Side-chain replacements in a nanobody against a Bacillaceae cupin

The binder covers a patch of β-strands and adjoining loops on a cupin from Bacillaceae, a surface where nonpolar side chains lie among charged and polar ones. All structures here are computed, and every statement about binding is a prediction from a modelled interface, not a measurement.

Target sequence: MKLLSFQVESGRLITDFGSDFVHQLVTRFEGEAAVSLVHLPPGGTIGMHEARVPQLMIVCCGSAEVCGSNSRFSSVKAGDAAFWTTGERHETISDEGMTALILESPVLKEQDFKL

Starting nanobody: QVQLQESGGGLVQPGGSLRLSCAASGDISSIRVVGWYRQAPGHQRELVAVKVGERYEAYTESVKGRFTISRDNARKMVYLQMNSLKPEDTAVYYCNAAPTFSFIIDLGAPDYWGQGTQVTVSS

Backbone model:
């Protein structure tokens, strides 16, 4: 499991054309993908399972605890993300509830998210 | 309905090779994903290899460069070529087929599984 941050502090301010937003490129790729929203209620879970393809979970609101191959949970909140590789067992638990965007694609690679 | 049957397991020495075969029967037209899983005694079943469509393959780290998954749609066959076999590759190997690679989309839809074939790597 790799933890990522897309917090405002890691973005770039864009002022072109009189703009005033912060841009953060999540990824760029060509290939097949599934993109989903997941809404966990308070006390909700995405149960332990193996990833068939690489997947990126971006927390949109709320918070969760996530784990990967080492079975140690880490906290994630809005603007944070977790990346799991093919075959990696993983689980998500949310005490307060969470909405996340999940990107699943066979073409995603861990190096696409290295700085 | 899809039915899967594995063959080609056996006893092999370290450094040897085996080719596993998986025969599919029934309507495979909706199957996007094929894979091989393995289970050693006292361990959970683990993903070994997955193939999505014609072009995309992925492998668990311990078998990269040694194992190759392939699919022959005309013959309704899935293969796992296993080279440079090690004692830690000893397991029951299972063929798997699914409509999609997405766990989220596939929730509540059953995967198809074979009965397994034993691979034993020992001197």
């Amino acid at each position: 499991m790799k933890l990522l941050s897309f917090q405002v502090e890691s973005g770039r301010l864009i002022t072109d054309f009189g703009s005033d937003f912060v841009h953060q490129l999540v990824t760029r790729f060509e290939g097949e993908a599934a993109v989903s929203l997941v809404h966990l209620p308070p006390g909700g879970t995405i149960g332990m399972h193996e990833a068939r393809v690489p997947q990126l979970m971006i927390v949109c609101c709320g918070s969760a605890e996530v784990c990967g191959s080492n079975s140690r949970f880490s906290s994630v909140k809005a603007g944070d993300a977790a990346f799991w590789t093919t075959g990696e067992r993983h689980e998500t638990i949310s005490d307060e509830g969470m909405t996340a965007l999940i990107l699943e694609s066979p073409v995603l690679k861990e190096q696409d998210f290295k700085l | 309905q899809v039915q899967l049957q594995e063959s080609g397991g056996g006893l092999v020495q370290p450094g040897g090779s085996l080719r596993l075969s998986c025969a599919a029967s029934g309507d495979i037209s909706s199957i996007r994903v094929v894979g091989w899983y393995r289970q050693a005694p006292g361990h959970q079943r683990e993903l070994v290899a997955v193939k999505v469509g014609e072009r995309y393959e992925a492998y668990t780290e311990s078998v990269k460069g040694r194992f190759t998954i392939s699919r022959d749609n005309a013959r309704k066959m899935v293969y796992l070529q296993m080279n440079s076999l090690k004692p830690e590759d000893t397991a029951v190997y299972y063929c798997n087929a699914a409509p999609t690679f997405s766990f989220i989309i596939d929730l509540g839809a059953p995967d198809y599984w074979g009965q397994g074939t034993q691979v034993t790597v020992s001197s």

Numbering runs sequentially along each chain and follows no antibody scheme. The binder's CDR3 lies across target A34, H49, R52 and E104, CDR2 meets target T86 and P106, and CDR1 reaches target E32. Each mutant is made from the baseline, the best design up to that point, and compared with it.

The first mutant, V50->L/F103->Y, alters a CDR2 valine that grazes target R52 and T86 and a CDR3 phenylalanine that rests against target H49, with a backbone hydrogen bond to target E104. Its affinity is estimated to be lower than that of the baseline. No reliable pose emerges, and either enlarged side chain could be responsible.

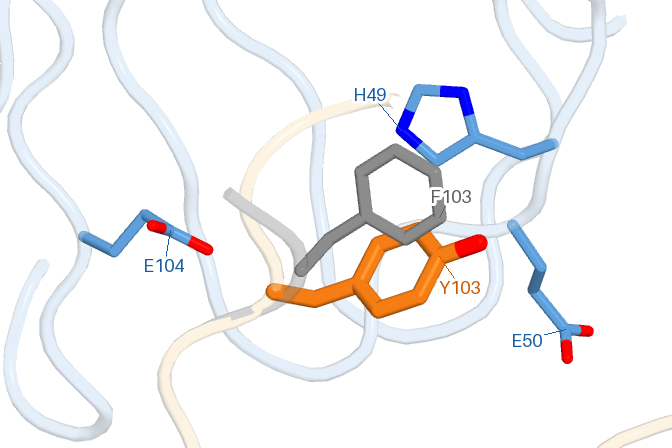
F103->Y is shown with the old side chain in gray, the new one in orange and target H49, E50 and E104 in blue. Here and below, any dashes link polar atoms that lie close in one sampled model; only those that persist from model to model count as bonds in the text.

A58->S adds a hydroxyl to a CDR2 alanine lying against target T86. The replacement is predicted to favor binding, and it enters the baseline. Serine keeps the packing and adds a hydrogen bond to T86, probably gaining a polar partner for little extra bulk.

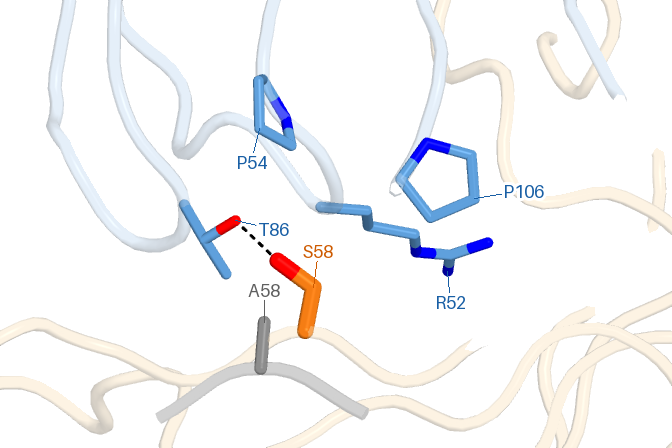
A58->S is shown with target R52, P54, T86 and P106.

V52->Y/F103->Y changes the CDR2 valine that contacts target P106, together with the ring beside target H49. In this model, the pair leaves the binder far worse at binding, with no dependable placement. Both poorly scoring pairs contain Y103, but the larger loss here suggests that a ring at binder position 52 adds a cost.

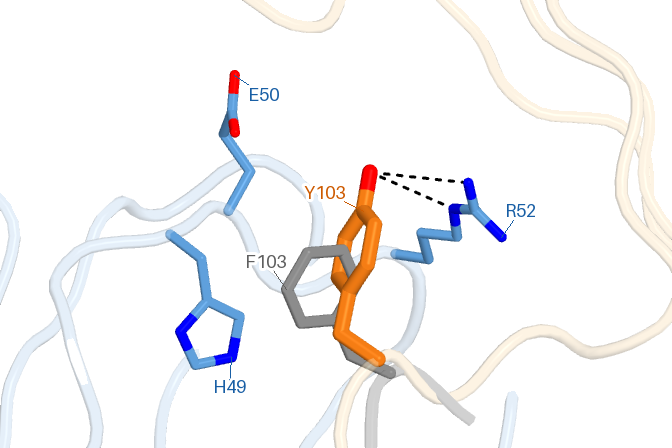
F103->Y is shown with target H49, E50 and R52.

F103->S removes the ring that lies on target H49. The modelled interface binds about as well as before, and the baseline keeps F103. Serine retains the backbone bond to target E104, contacts target A51 and hydrogen-bonds to target Q55 and E104, which may compensate for the missing ring.

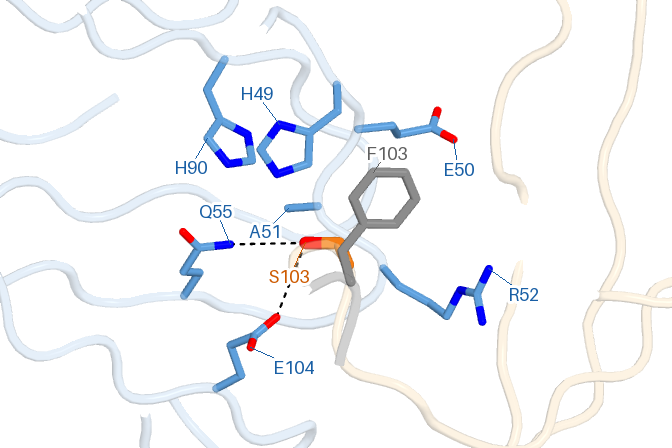
F103->S is shown amid target H49, A51, Q55 and E104.

D111->W replaces a CDR3 aspartate that forms a salt bridge with target R52. Estimated affinity falls below that of the baseline. The pose is uncertain, but a bulky, neutral indole cannot supply the charge pairing, a plausible reason for the loss.

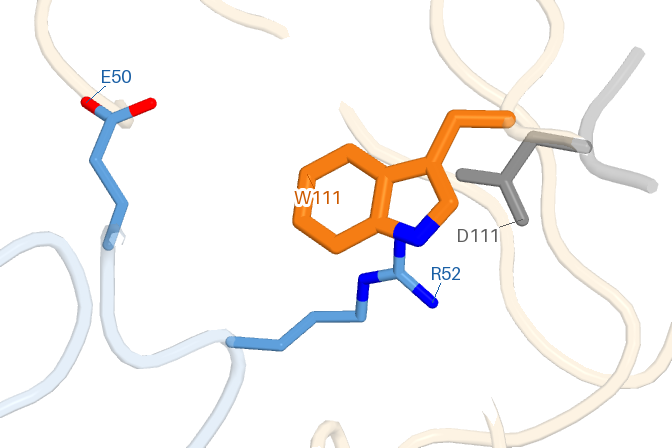
D111->W is shown with target E50 and R52.

V50->D/F101->H changes a valine at the edge of target R52 and V53 and a CDR3 ring nestled among target E32, A33, A34, V53 and E104. The combination is predicted to be strongly unfavorable to binding, and it yields no trustworthy pose. Both replacements make nonpolar positions more polar, but their effects cannot be separated.

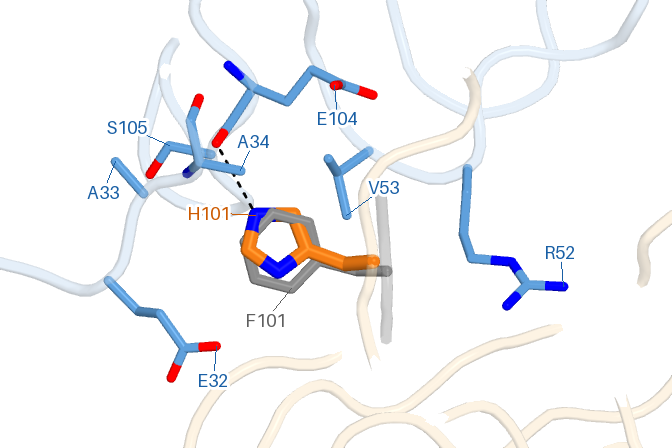
F101->H is shown amid target E32, A33, A34, V53 and E104.

V52->K/F101->N replaces that same ring and the valine against target P106. The binder appears far worse at binding in the model and cannot be placed with confidence. A long, charged lysine may suit the proline surface poorly, although the asparagine could also contribute.

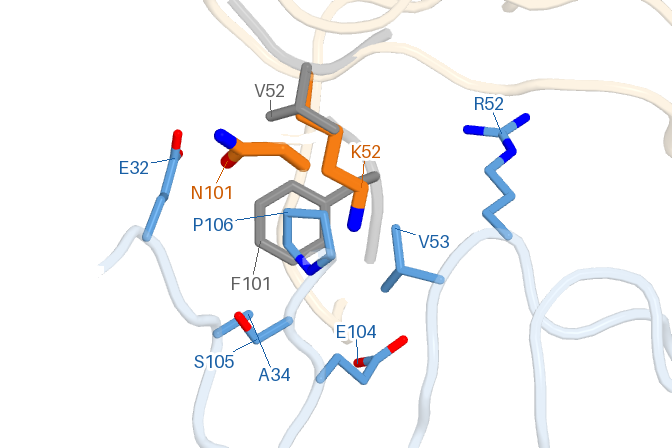
V52->K/F101->N is laid onto the baseline pose near target E32, A34, V53, E104 and P106.

S58->N/F103->W enlarges the serine bonded to target T86 and the ring on target H49. The computed interface binds worse. Asparagine preserves the T86 contacts, while tryptophan still meets H49 but loses the backbone bond to target E104. Binder Y56 also leaves target G31, and binder F101 gains target P106. The added bulk may shift the loops, though neither replacement is tested alone.

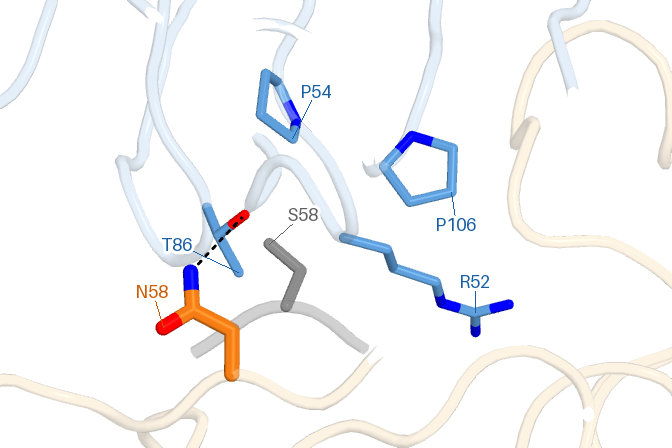
S58->N is shown with target R52, P54, T86 and P106.

N96->D puts a negative charge on a CDR3 residue that only brushes target R52. Affinity is estimated to be lower than the baseline's. The aspartate stays marginal to R52 and forms no salt bridge. Binder L47 and F101 gain packing on target T86 and P106, respectively, so the contacts do not explain the loss.

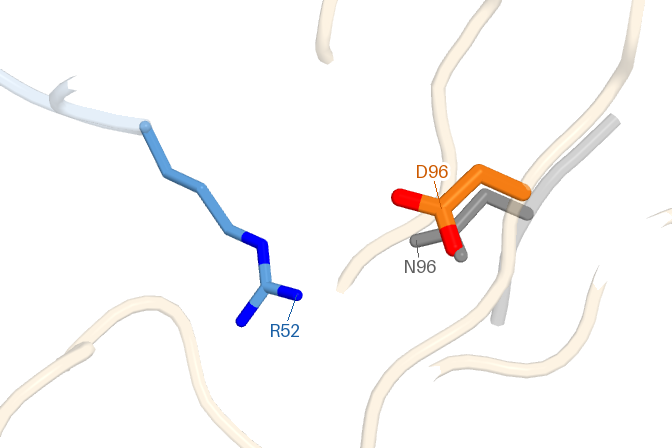
N96->D is shown with target R52.

Y59->P replaces a CDR2 tyrosine in glancing contact with target T86. The prediction is favorable to binding, and proline joins S58 in the baseline. Proline itself hardly reaches T86, but the neighboring binder T60 now packs there. Its restricted backbone may help position this stretch of the nanobody.

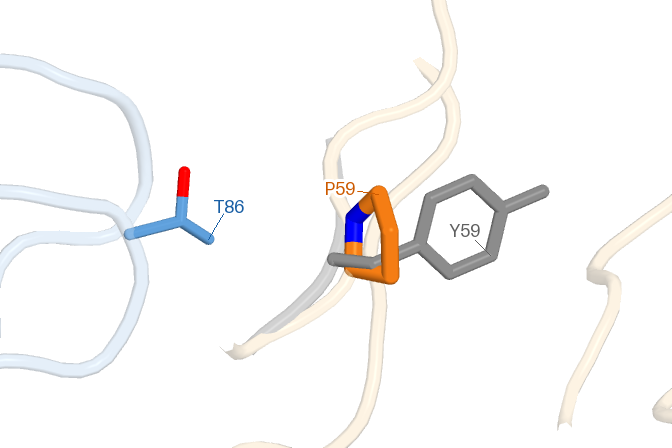
Y59->P is shown with target T86.

F101->E exchanges the ring among target E32, A33, A34, V53 and E104 for a carboxylate. In this model the binder is left no better or worse, and F101 stays. Glutamate finds no stable contact, while binder F103 moves from target H49 to A34 and V53, and binder Y56 gains target E32. Binder S58 loses its packing on target T86, and binder T100 its backbone bond to target R52. The F103 ring may compensate by occupying part of the vacated site.

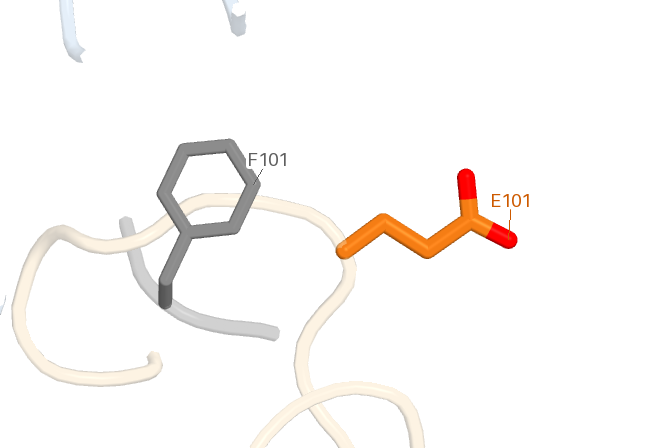
F101->E is shown with the old binder laid onto the new pose and no target residue near enough to draw.

V52->F enlarges the valine on target P106. The interface is predicted to bind far worse, and no reliable pose is found. Because this single replacement remains nonpolar, size or shape is the likely problem, which also fits the tyrosine and lysine mutants.

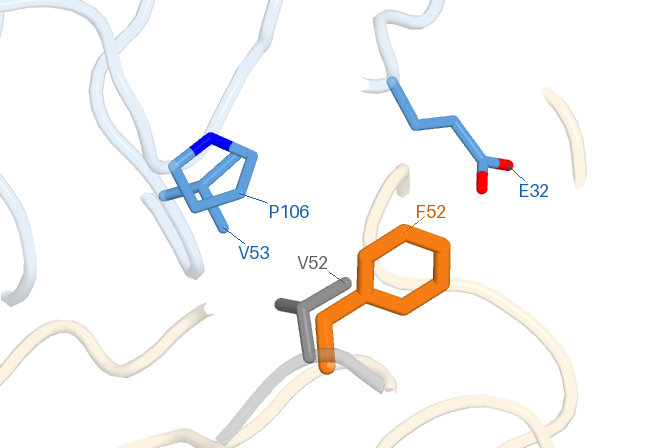
V52->F is shown with target E32, V53 and P106.

S102->V removes a CDR3 hydroxyl that hydrogen-bonds to target E104. Estimated affinity is close to that of the baseline, which is retained. Valine only skims target A34 and E104, and target R52 loses its salt bridge with binder D106 while gaining contact with binder F101. The serine's bond thus seems dispensable.

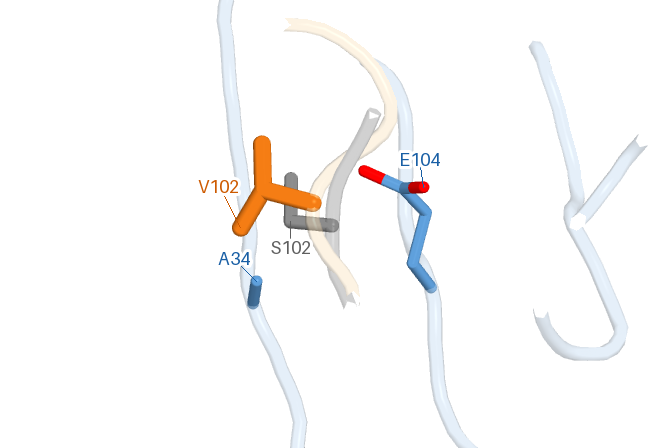
S102->V is shown with target A34 and E104.

R32->H/I104->L changes a CDR1 arginine salt-bridged to target E32 and a CDR3 isoleucine against target S36. Together they are predicted to favor binding, and both are carried forward. Histidine packs against E32 and hydrogen-bonds to it, while leucine reaches target V38 and I102. Binder F103 loses its backbone bond to target E104, and binder D106 its bridge to target R52. A better fit at either replaced position could outweigh these losses.

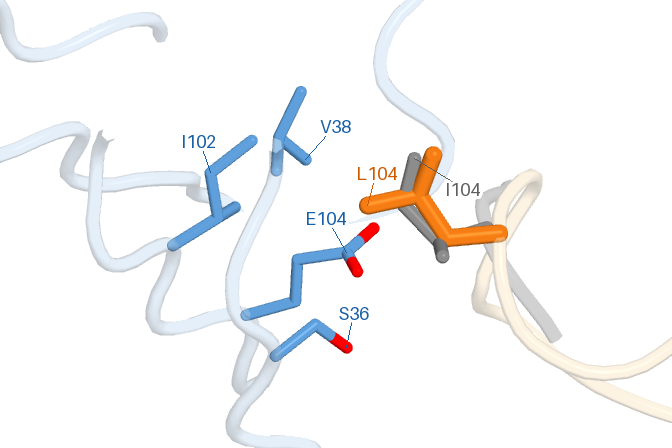
I104->L is shown with target S36, V38, I102 and E104.

T100->S trims a methyl group from a CDR3 residue with a backbone hydrogen bond to target R52. Modelled binding appears essentially unchanged, and the baseline keeps threonine. The bond persists, presumably because it does not need the methyl, although binder L104 loses contact with target V38.

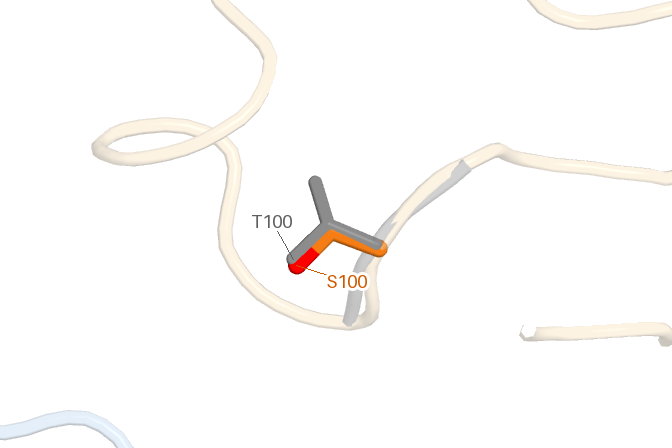
T100->S is shown with no target residue near enough to draw.

I105->L reshapes a CDR3 side chain that scarcely meets target A34. The computed interface binds much the same, so isoleucine stays. Binder F103 regains its backbone bond to target E104, but leucine remains just as peripheral, which probably explains the small effect.

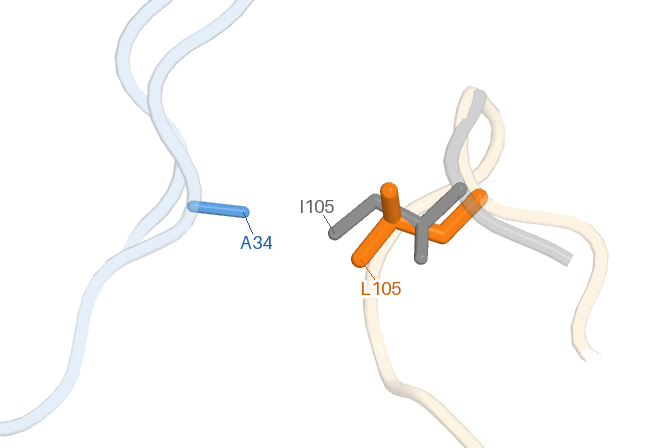
I105->L is shown with target A34.

The best design overall carries R32->H/A58->S/Y59->P/I104->L. It is predicted to bind far better than the starting nanobody, with moderate confidence in the modelled interface.

Final nanobody: QVQLQESGGGLVQPGGSLRLSCAASGDISSIHVVGWYRQAPGHQRELVAVKVGERYESPTESVKGRFTISRDNARKMVYLQMNSLKPEDTAVYYCNAAPTFSFLIDLGAPDYWGQGTQVTVSS

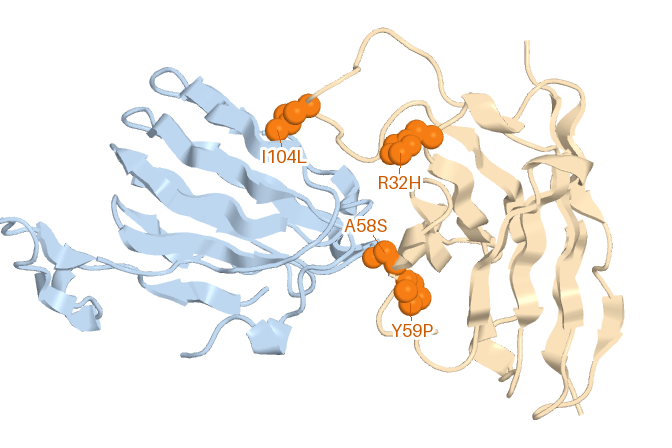
The final complex is shown with the target in pale blue, the binder in pale orange and the side chains that differ from the start as orange spheres.

The predictions favor compact CDR2 side chains against this target: valine at binder position 52 on target P106, serine at 58 bonded to target T86, and proline at 59, which lets binder T60 pack nearby. They also favor, as a pair, histidine at binder position 32 against target E32 and leucine at 104 on the nonpolar target V38 and I102. An acidic residue at binder position 111 appears worth keeping for target R52. Binder L47 and Y56 provide further packing but are untested, while the F101 and F103 rings contact the target yet each tolerates at least one polar replacement. Binder positions 100, 102 and 105 accept modest changes without predicted gain. The models argue most strongly against large side chains at binder position 52, plainly against aspartate at 96 and tryptophan at 111, and tentatively, from double mutants alone, against enlarging F103 or replacing V50.